# Mutations in a 76-residue minibinder against TsaB

The target is TsaB, the type 1 dimerization subunit of the tRNA (adenosine(37)-N6)-threonylcarbamoyltransferase complex, from a Candidatus Saccharibacteria bacterium.

Target sequence: MNILAIRTDKPEAELYAYKDKVELGQLKWQAHLKLSGTIHQKIEEILNKSSISLSELGGIVVFEGPGSFTGLRIGITVANALAYAQAIPVVACAGDDWLNEGIDRLASGNNDKIAKPEYGAPPHITQPRK

Starting binder sequence: SIEEEWRELEREIDEFLRYQDEMFEEFLAEIEEMLRRGEEPPRDLRRMLRPIRRLQKAIKRFLRTRTRERFRRAHQ

Predicted complex (target, then binder):
Amino acid sequence: MNILAIRTDKPEAELYAYKDKVELGQLKWQAHLKLSGTIHQKIEEILNKSSISLSELGGIVVFEGPGSFTGLRIGITVANALAYAQAIPVVACAGDDWLNEGIDRLASGNNDKIAKPEYGAPPHITQPRK
Amino acid sequence: SIEEEWRELEREIDEFLRYQDEMFEEFLAEIEEMLRRGEEPPRDLRRMLRPIRRLQKAIKRFLRTRTRERFRRAHQ
């Protein structure tokens, strides 16, 4: 199973490509405020470097958080869109072992269908005036 | 029928997009409400508003194009 893993909880975004439990590649970049404009190109880049076409993807792992409110939404939305467009499973995972857990969940036939973020703390996007 | 399957595909795409939009709409609605009240949202979030809306549009186009292409190949 060819797997794309996506993590966007911090300014440094991370992508991983796996075939089953064997890592084929990783790509990290300082996305910061440019995440929404760069993530598609970086996904194309890691798939090309790993010799995986988009149609050959078998599953997606996405880091669910906690982390950056905006960063998580961007990464998770892209993961969900890819999974739906390719008709493949998506799993959302957290913790230090999120990637291995996600790979194992995909191998077990799990599919969250729609990954959802875990922000950790209430979003503090705005502070309404009294 | 193929026509019926196509209509079902269009409904599924619209439903999926609605679920994805819900994740962003809460965020965007709060920012728009702040602007309506004359409040300034956090600087990083204001800078992200236009890029996020562009991303939503690009995702919608990608979904529709890719899913419709798969449907057409399955029915050739």

All structures and changes in binding described here are computed predictions, with nothing measured at the bench.

1. R66F, in the binder's second helix, ranks lower than the starting design. The mutation trades a long, charged side chain for an aromatic ring, but neither version can be placed reliably on the target, so there are no contacts to explain the difference. The start remains the running best.

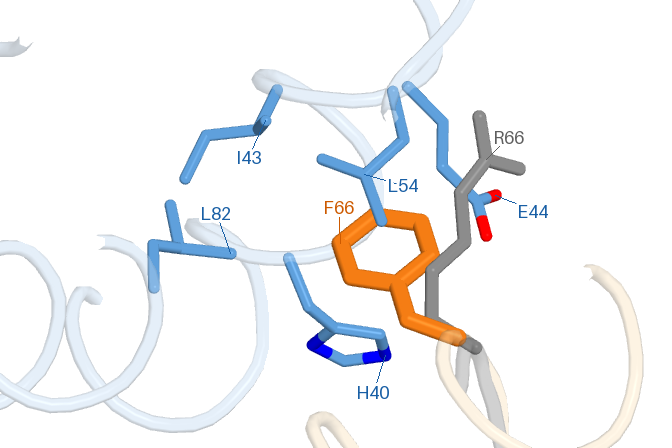
R66F, with the old binder laid onto the new pose, shows the old side chain in gray, the new one in orange, and target His40, Ile43, Glu44, Leu54 and Leu82 in blue. Dashes in these pictures mark polar contacts in a single prediction; the text counts only contacts that most of the models share.

2. L63V, also in the second helix, is predicted to bind far better and becomes the running best. The binder now takes up a defined position, with its Val63 against Ala81 and Tyr84 on a target helix. Valine is as nonpolar as leucine but shorter, which may let the helices sit closer together. That is an inference, since the leucine version offers no dependable geometry for comparison.

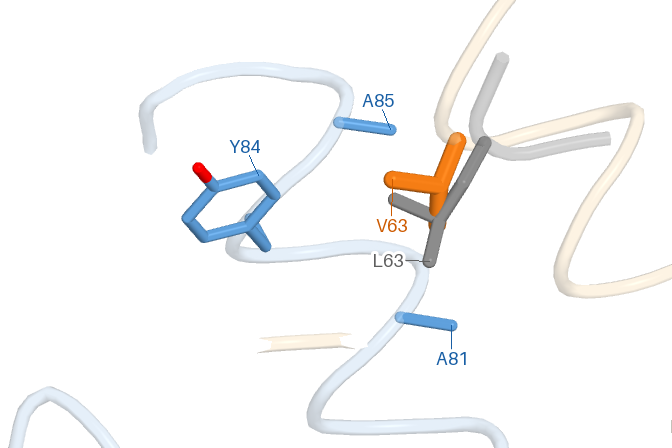
L63V is shown with target Ala81, Tyr84 and Ala85.

3. R18D, in the binder's first helix, leaves the ranking about where it was. Neither arginine nor aspartate makes a consistent contact with the target, which probably explains why even a reversal of charge goes unnoticed. The running best keeps Arg18.

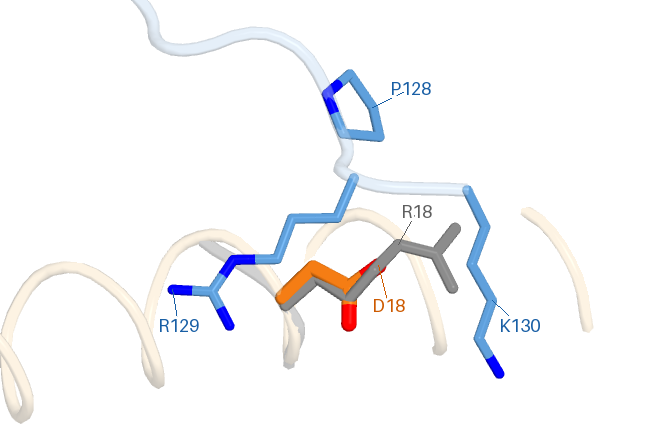
R18D is shown with target Pro128, Arg129 and Lys130.

4. With V63Q, the modelled interaction gets far weaker. Binder Val63 rests against target Ala81 and Tyr84, whereas the glutamine variant has no well-defined place on the target at all. Glutamine is polar and, like leucine, longer than valine. Taken with step 2, this suggests a tight site that suits a compact hydrophobic side chain, and Val63 stays.

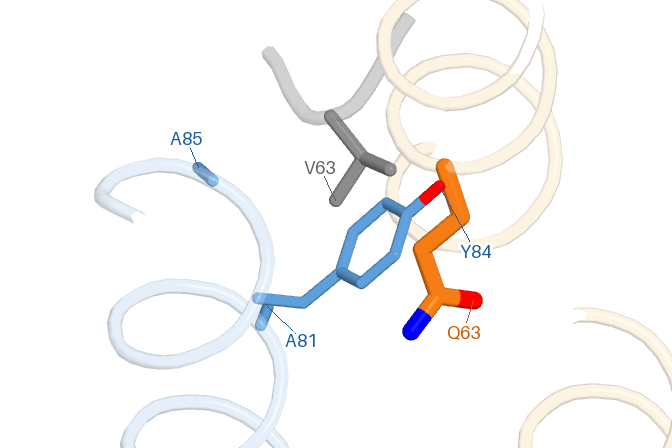
V63Q appears beside target Ala81, Tyr84 and Ala85.

5. I59F, a turn earlier on the second helix, ranks far lower than the running best and is dropped. Binder Ile59 touches target Ala81, and the phenylalanine reaches Thr77 and Val78 as well, but binder Leu55 loses its own contact with target Val78. The ring may be too bulky for the space between the helices, touching more of the target while displacing its neighbour.

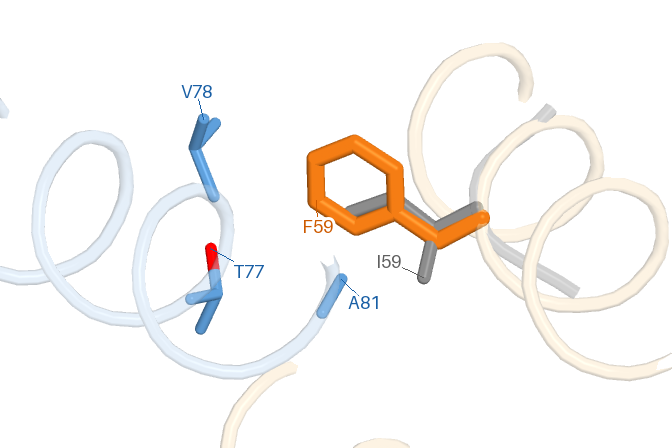
I59F is shown with target Thr77, Val78 and Ala81.

6. F16W, in the first helix, is predicted to be harmless but brings no clear gain. Tryptophan lies against the same target residues as phenylalanine: Asn80, Ala81 and Tyr84. Elsewhere, binder Phe27 picks up target Phe69, while binder Gln20 loses its hydrogen bond to the backbone of target Thr77. There seems to be room for either aromatic side chain, and Phe16 is retained.

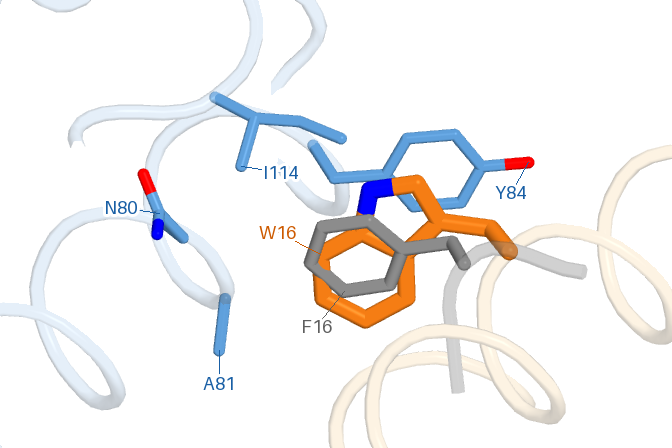
F16W is drawn with target Asn80, Ala81, Tyr84 and Ile114.

7. E26Q is predicted to bind about as well as the running best. Glu26, on the binder's first helix, forms a salt bridge with target Arg73, and glutamine replaces this with a hydrogen bond to the same residue. A neutral polar partner apparently serves the arginine about as well as a charged one. The mutation is not carried forward.

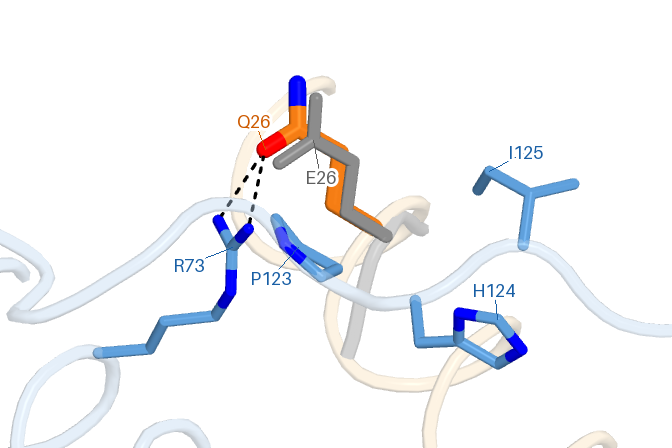
E26Q is shown with target Arg73, Pro123, His124 and Ile125.

8. F16P is predicted to be very harmful. Binder Phe16 covers target Asn80, Ala81 and Tyr84, and with proline in its place the binder's position becomes uncertain. Proline removes the aromatic surface that phenylalanine and tryptophan both supply, and it lacks the backbone amide hydrogen that a helix uses for hydrogen bonding. Either could account for the loss, and Phe16 stays.

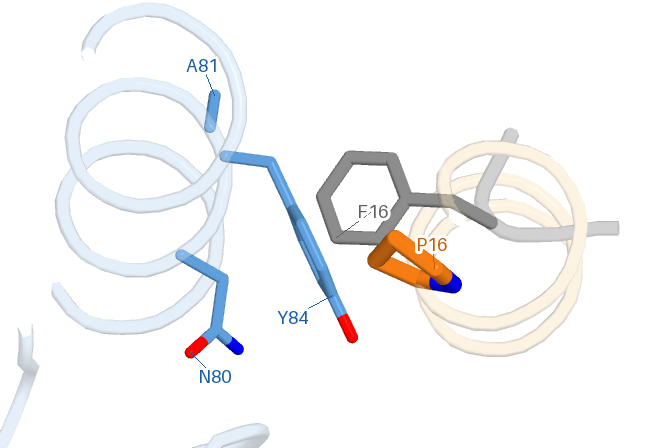
F16P appears with target Asn80, Ala81 and Tyr84.

9. Q20L, in the first helix, ranks about level with the running best and is not adopted. Binder Gln20 touches target Thr77 and hydrogen-bonds to its backbone, while leucine gives up that bond and lies against Thr77 and Ala81. Further along, binder Met23 gains a backbone hydrogen bond to target Arg73, binder Phe24 gains target Arg73 and Ile74, and binder Phe27 loses that isoleucine. The new contacts may offset the lost ones, or the original hydrogen bond may contribute little.

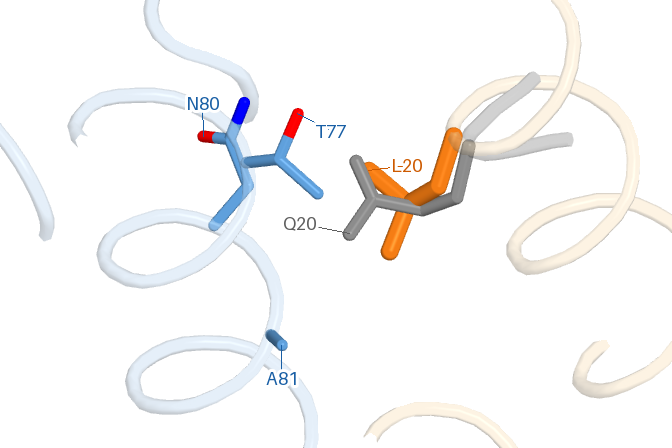
Q20L is shown with target Thr77, Asn80 and Ala81.

10. R66L weakens the modelled interaction, so Arg66 is kept. The binder's arginine lies along target Ala85 and hydrogen-bonds to Gln86, and leucine preserves only the contact with the alanine. Binder Met23 also gains a backbone hydrogen bond to target Arg73, and binder Phe27 leaves target Ile74. Both shifts occur without a net cost in step 9, which makes the missing bond to Gln86 the likelier cause.

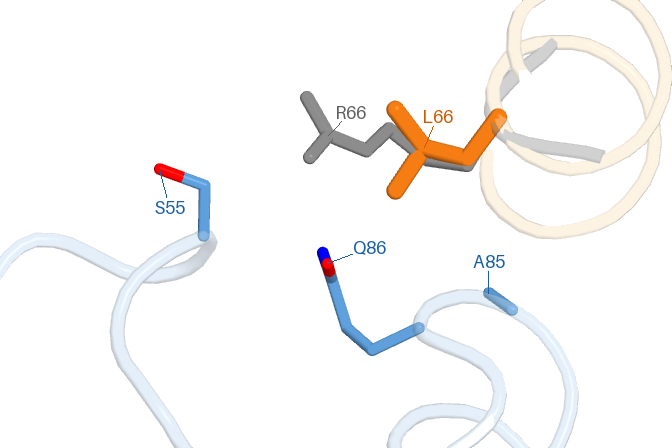
R66L is drawn with target Ser55, Ala85 and Gln86.

11. F24Y, in the first helix, is predicted to bind far worse. Binder Phe24 sits against target Thr77, but tyrosine finds no lasting contact, and target Ile74 now meets binder Met23 instead of Phe27. The only chemical addition is a hydroxyl, so a plausible reading is that this spot has neither room nor a hydrogen-bonding partner for it. The running best is unchanged.

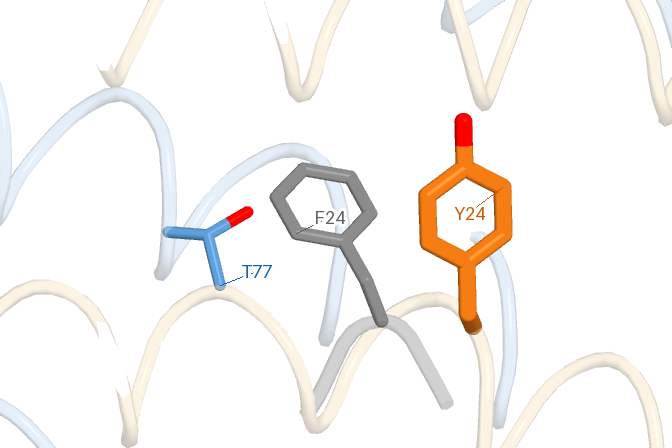
F24Y is shown with target Thr77.

12. I13Y ranks far lower and is set aside. Ile13, in the binder's first helix, hydrogen-bonds through its backbone to target Tyr84, and the new tyrosine keeps that bond while also leaning on Tyr84. However, binder Glu12 loses its own backbone bond to Tyr84, and distant contacts rearrange: target Ile74 passes from binder Phe27 to Leu55, and binder Arg47 reaches target Leu33. The larger side chain may be shifting the whole binder in its site.

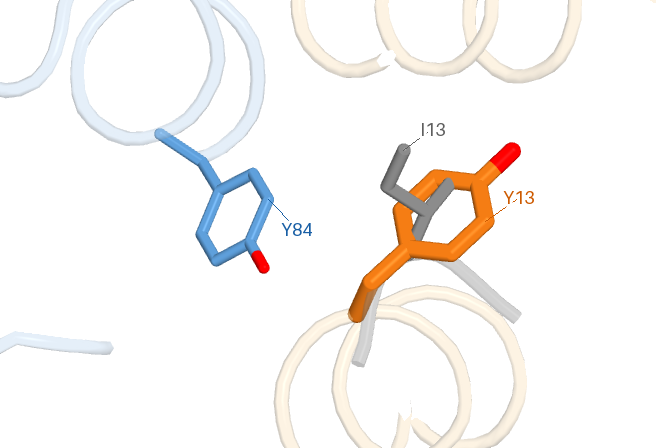
I13Y appears beside target Tyr84.

13. Under R70W, late in the second helix, the modelled interaction becomes much weaker. Binder Arg70 hydrogen-bonds to the backbone of target Ala85 and touches Ala87, where the target helix ends. Tryptophan maintains neither contact, and the bond from binder Gln20 to target Thr77 also goes. A flexible, positive side chain suits the exposed carbonyls at a helix end, and a rigid indole is probably a poor substitute. Arg70 stays.

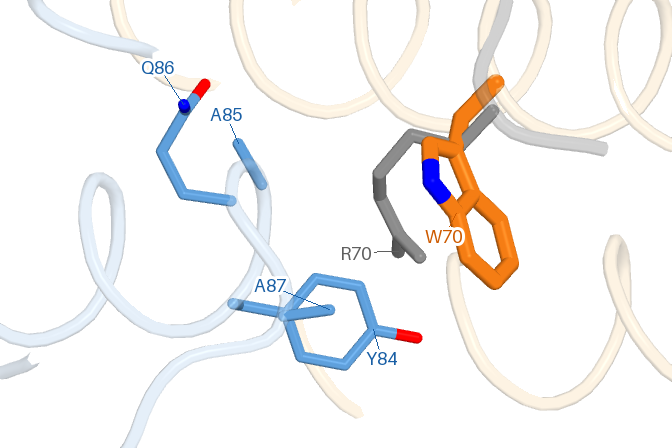
R70W is shown with target Tyr84, Ala85, Gln86 and Ala87.

14. E12F, in the first helix, is predicted to be strongly harmful and is not kept. The binder's backbone hydrogen bond from this position to target Tyr84 survives, so the local contacts do not explain the result. On the other helix, binder Leu55 moves from target Val78 to Ile74. The loss of Val78 recalls step 5, though it need not be the cause.

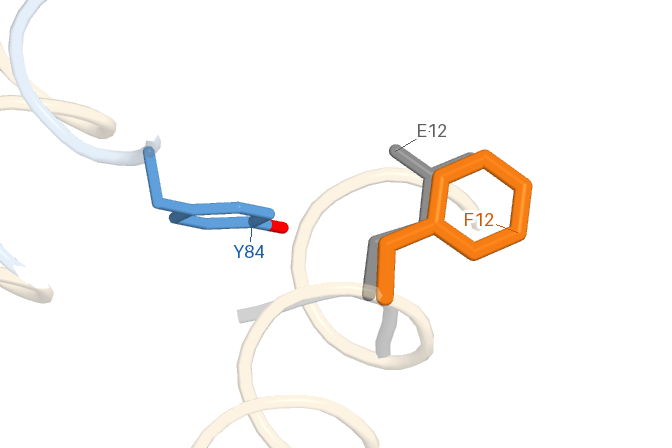
E12F is drawn with target Tyr84.

15. F27M, in the first helix, ranks far higher and joins L63V in the running best. Methionine meets the same target residues as phenylalanine: Thr70, Arg73 and Ile74. The gains come elsewhere, as binder Tyr19 reaches target Lys116, binder Gln20 hydrogen-bonds to target Asn80, and binder Glu26 settles against target Phe69. A slimmer hydrophobic side chain seems to fill the same site while letting the first helix seat more fully.

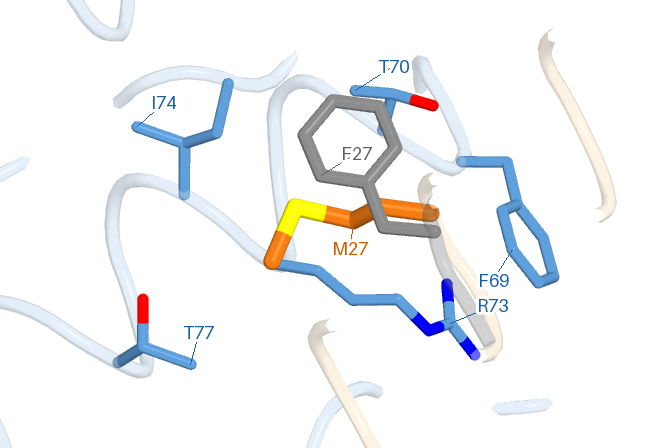
F27M is shown with target Phe69, Thr70, Arg73, Ile74 and Thr77.

16. L55T is predicted to bind worse than the new running best. Leu55, on the binder's second helix, spans target Ser36 and Val78. Threonine hydrogen-bonds to the backbone of Ser36 but no longer reaches Val78, and binder Met23 loses target Pro117. The added polar bond apparently fails to repay the lost hydrophobic contact, and Leu55 is retained.

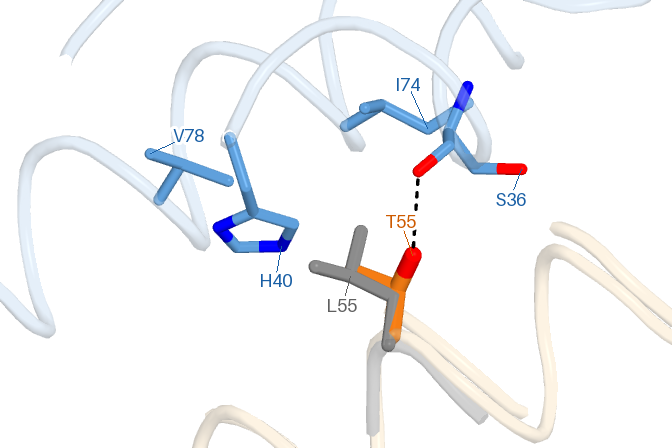
L55T appears with target Ser36, His40, Ile74 and Val78.

17. F24P makes the modelled interaction far weaker. Where binder Phe24 rests on target Thr77, the proline variant cannot be positioned on the target with any certainty. Proline here probably distorts the first helix in the middle of its binding face, besides removing the ring. With tyrosine also disfavoured, Phe24 remains.

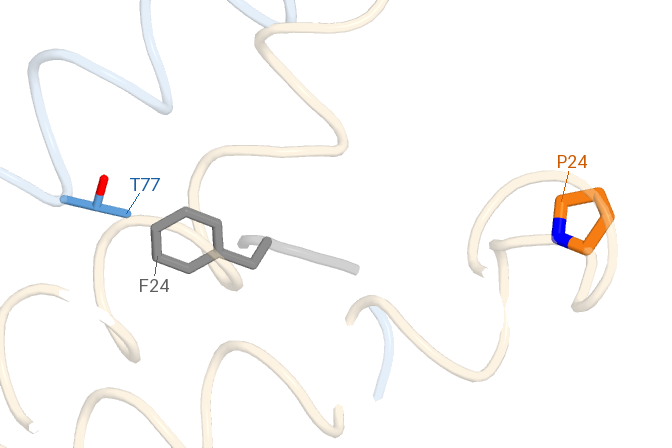
F24P is shown with target Thr77, the variant laid onto the earlier design's pose.

18. M27I makes little difference to predicted binding. Isoleucine keeps methionine's contacts with target Thr70, Arg73 and Ile74, while binder Glu30 gains target Thr70 and binder Glu40 hydrogen-bonds to target His32. Since a branched side chain does about as well, the benefit in step 15 more likely comes from shedding the bulky ring than from methionine's sulfur or flexibility. The running best keeps Met27.

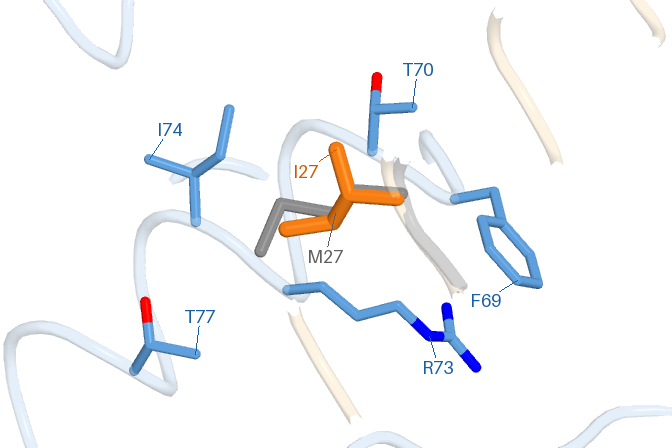
M27I is drawn with target Phe69, Thr70, Arg73, Ile74 and Thr77.

19. M48E, early in the second helix, is predicted to be harmless, ranking about the same, and is not carried forward. Like methionine, glutamate lies against Leu33 in a target loop, and it adds a hydrogen bond to target Ser36. Binder Arg37 also gains one to target His124. This edge of the interface may be open enough to water to accept a charge, which would also limit the value of a new hydrogen bond.

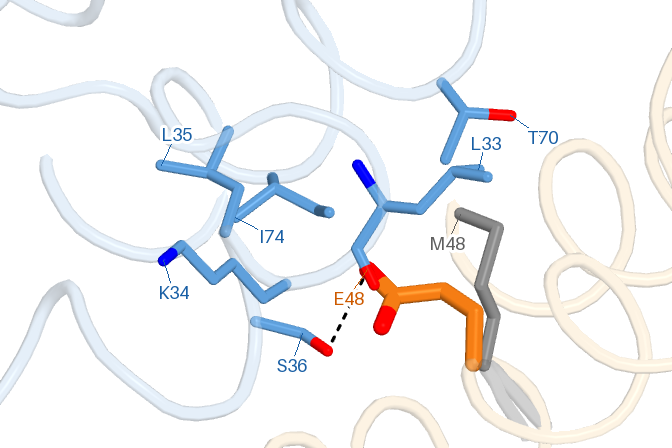
M48E is shown with target Leu33, Lys34, Leu35, Ser36, Thr70 and Ile74.

The best design overall carries L63V and F27M. It ranks far higher than the start, and its interface is predicted with confidence.

Final binder sequence: SIEEEWRELEREIDEFLRYQDEMFEEMLAEIEEMLRRGEEPPRDLRRMLRPIRRLQKAIKRFVRTRTRERFRRAHQ

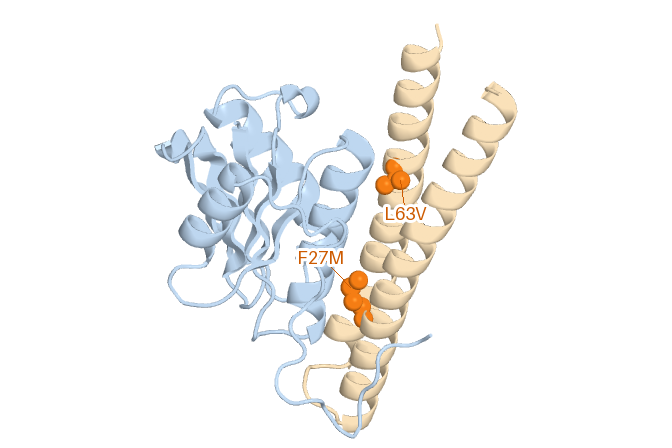
The whole final complex has the target in pale blue, the binder in pale orange, and the side chains changed by F27M and L63V as orange spheres.

The predictions favour a binder that lays two helices along the target's helical stretch from Phe69 to Gln86. On the first helix, binder Phe16 covers target Asn80, Ala81 and Tyr84, while binder Met23, Phe24 and Met27 cover the surface from target Thr70 to Thr77. Binder Tyr19 extends this face to Ile114 and Lys116 in a target loop. On the second helix, binder Leu55, Ile59, Phe62 and Val63 form a hydrophobic strip over target Val78, Ala81, Leu82, Tyr84 and Ala85. The roles of binder Tyr19, Met23 and Phe62 rest on modelled contacts alone, since none is mutated here.

Within this core, fit appears to matter more than bulk. The favoured binder has a compact valine at 63, methionine or isoleucine at 27, isoleucine rather than phenylalanine at 59, and a leucine at 55 that reaches target Val78. Aromatic side chains suit position 16, as phenylalanine or tryptophan, and position 24, as phenylalanine. At the end of the target helix, the predictions prefer arginines at binder positions 66 and 70, next to target Ala85, Gln86 and Ala87. Binder positions 18, 20, 26 and 48 each accept the one substitution tried.

The changes to avoid in the binder, on these predictions, are proline at 16 or 24, the aromatic replacements tried at 12, 13 and 59, tyrosine at 24, polar residues at 55 or 63, and hydrophobic replacements for Arg66 or Arg70. An added contact or hydrogen bond is not in itself a sign of better predicted binding, and both large gains come from making a hydrophobic side chain smaller.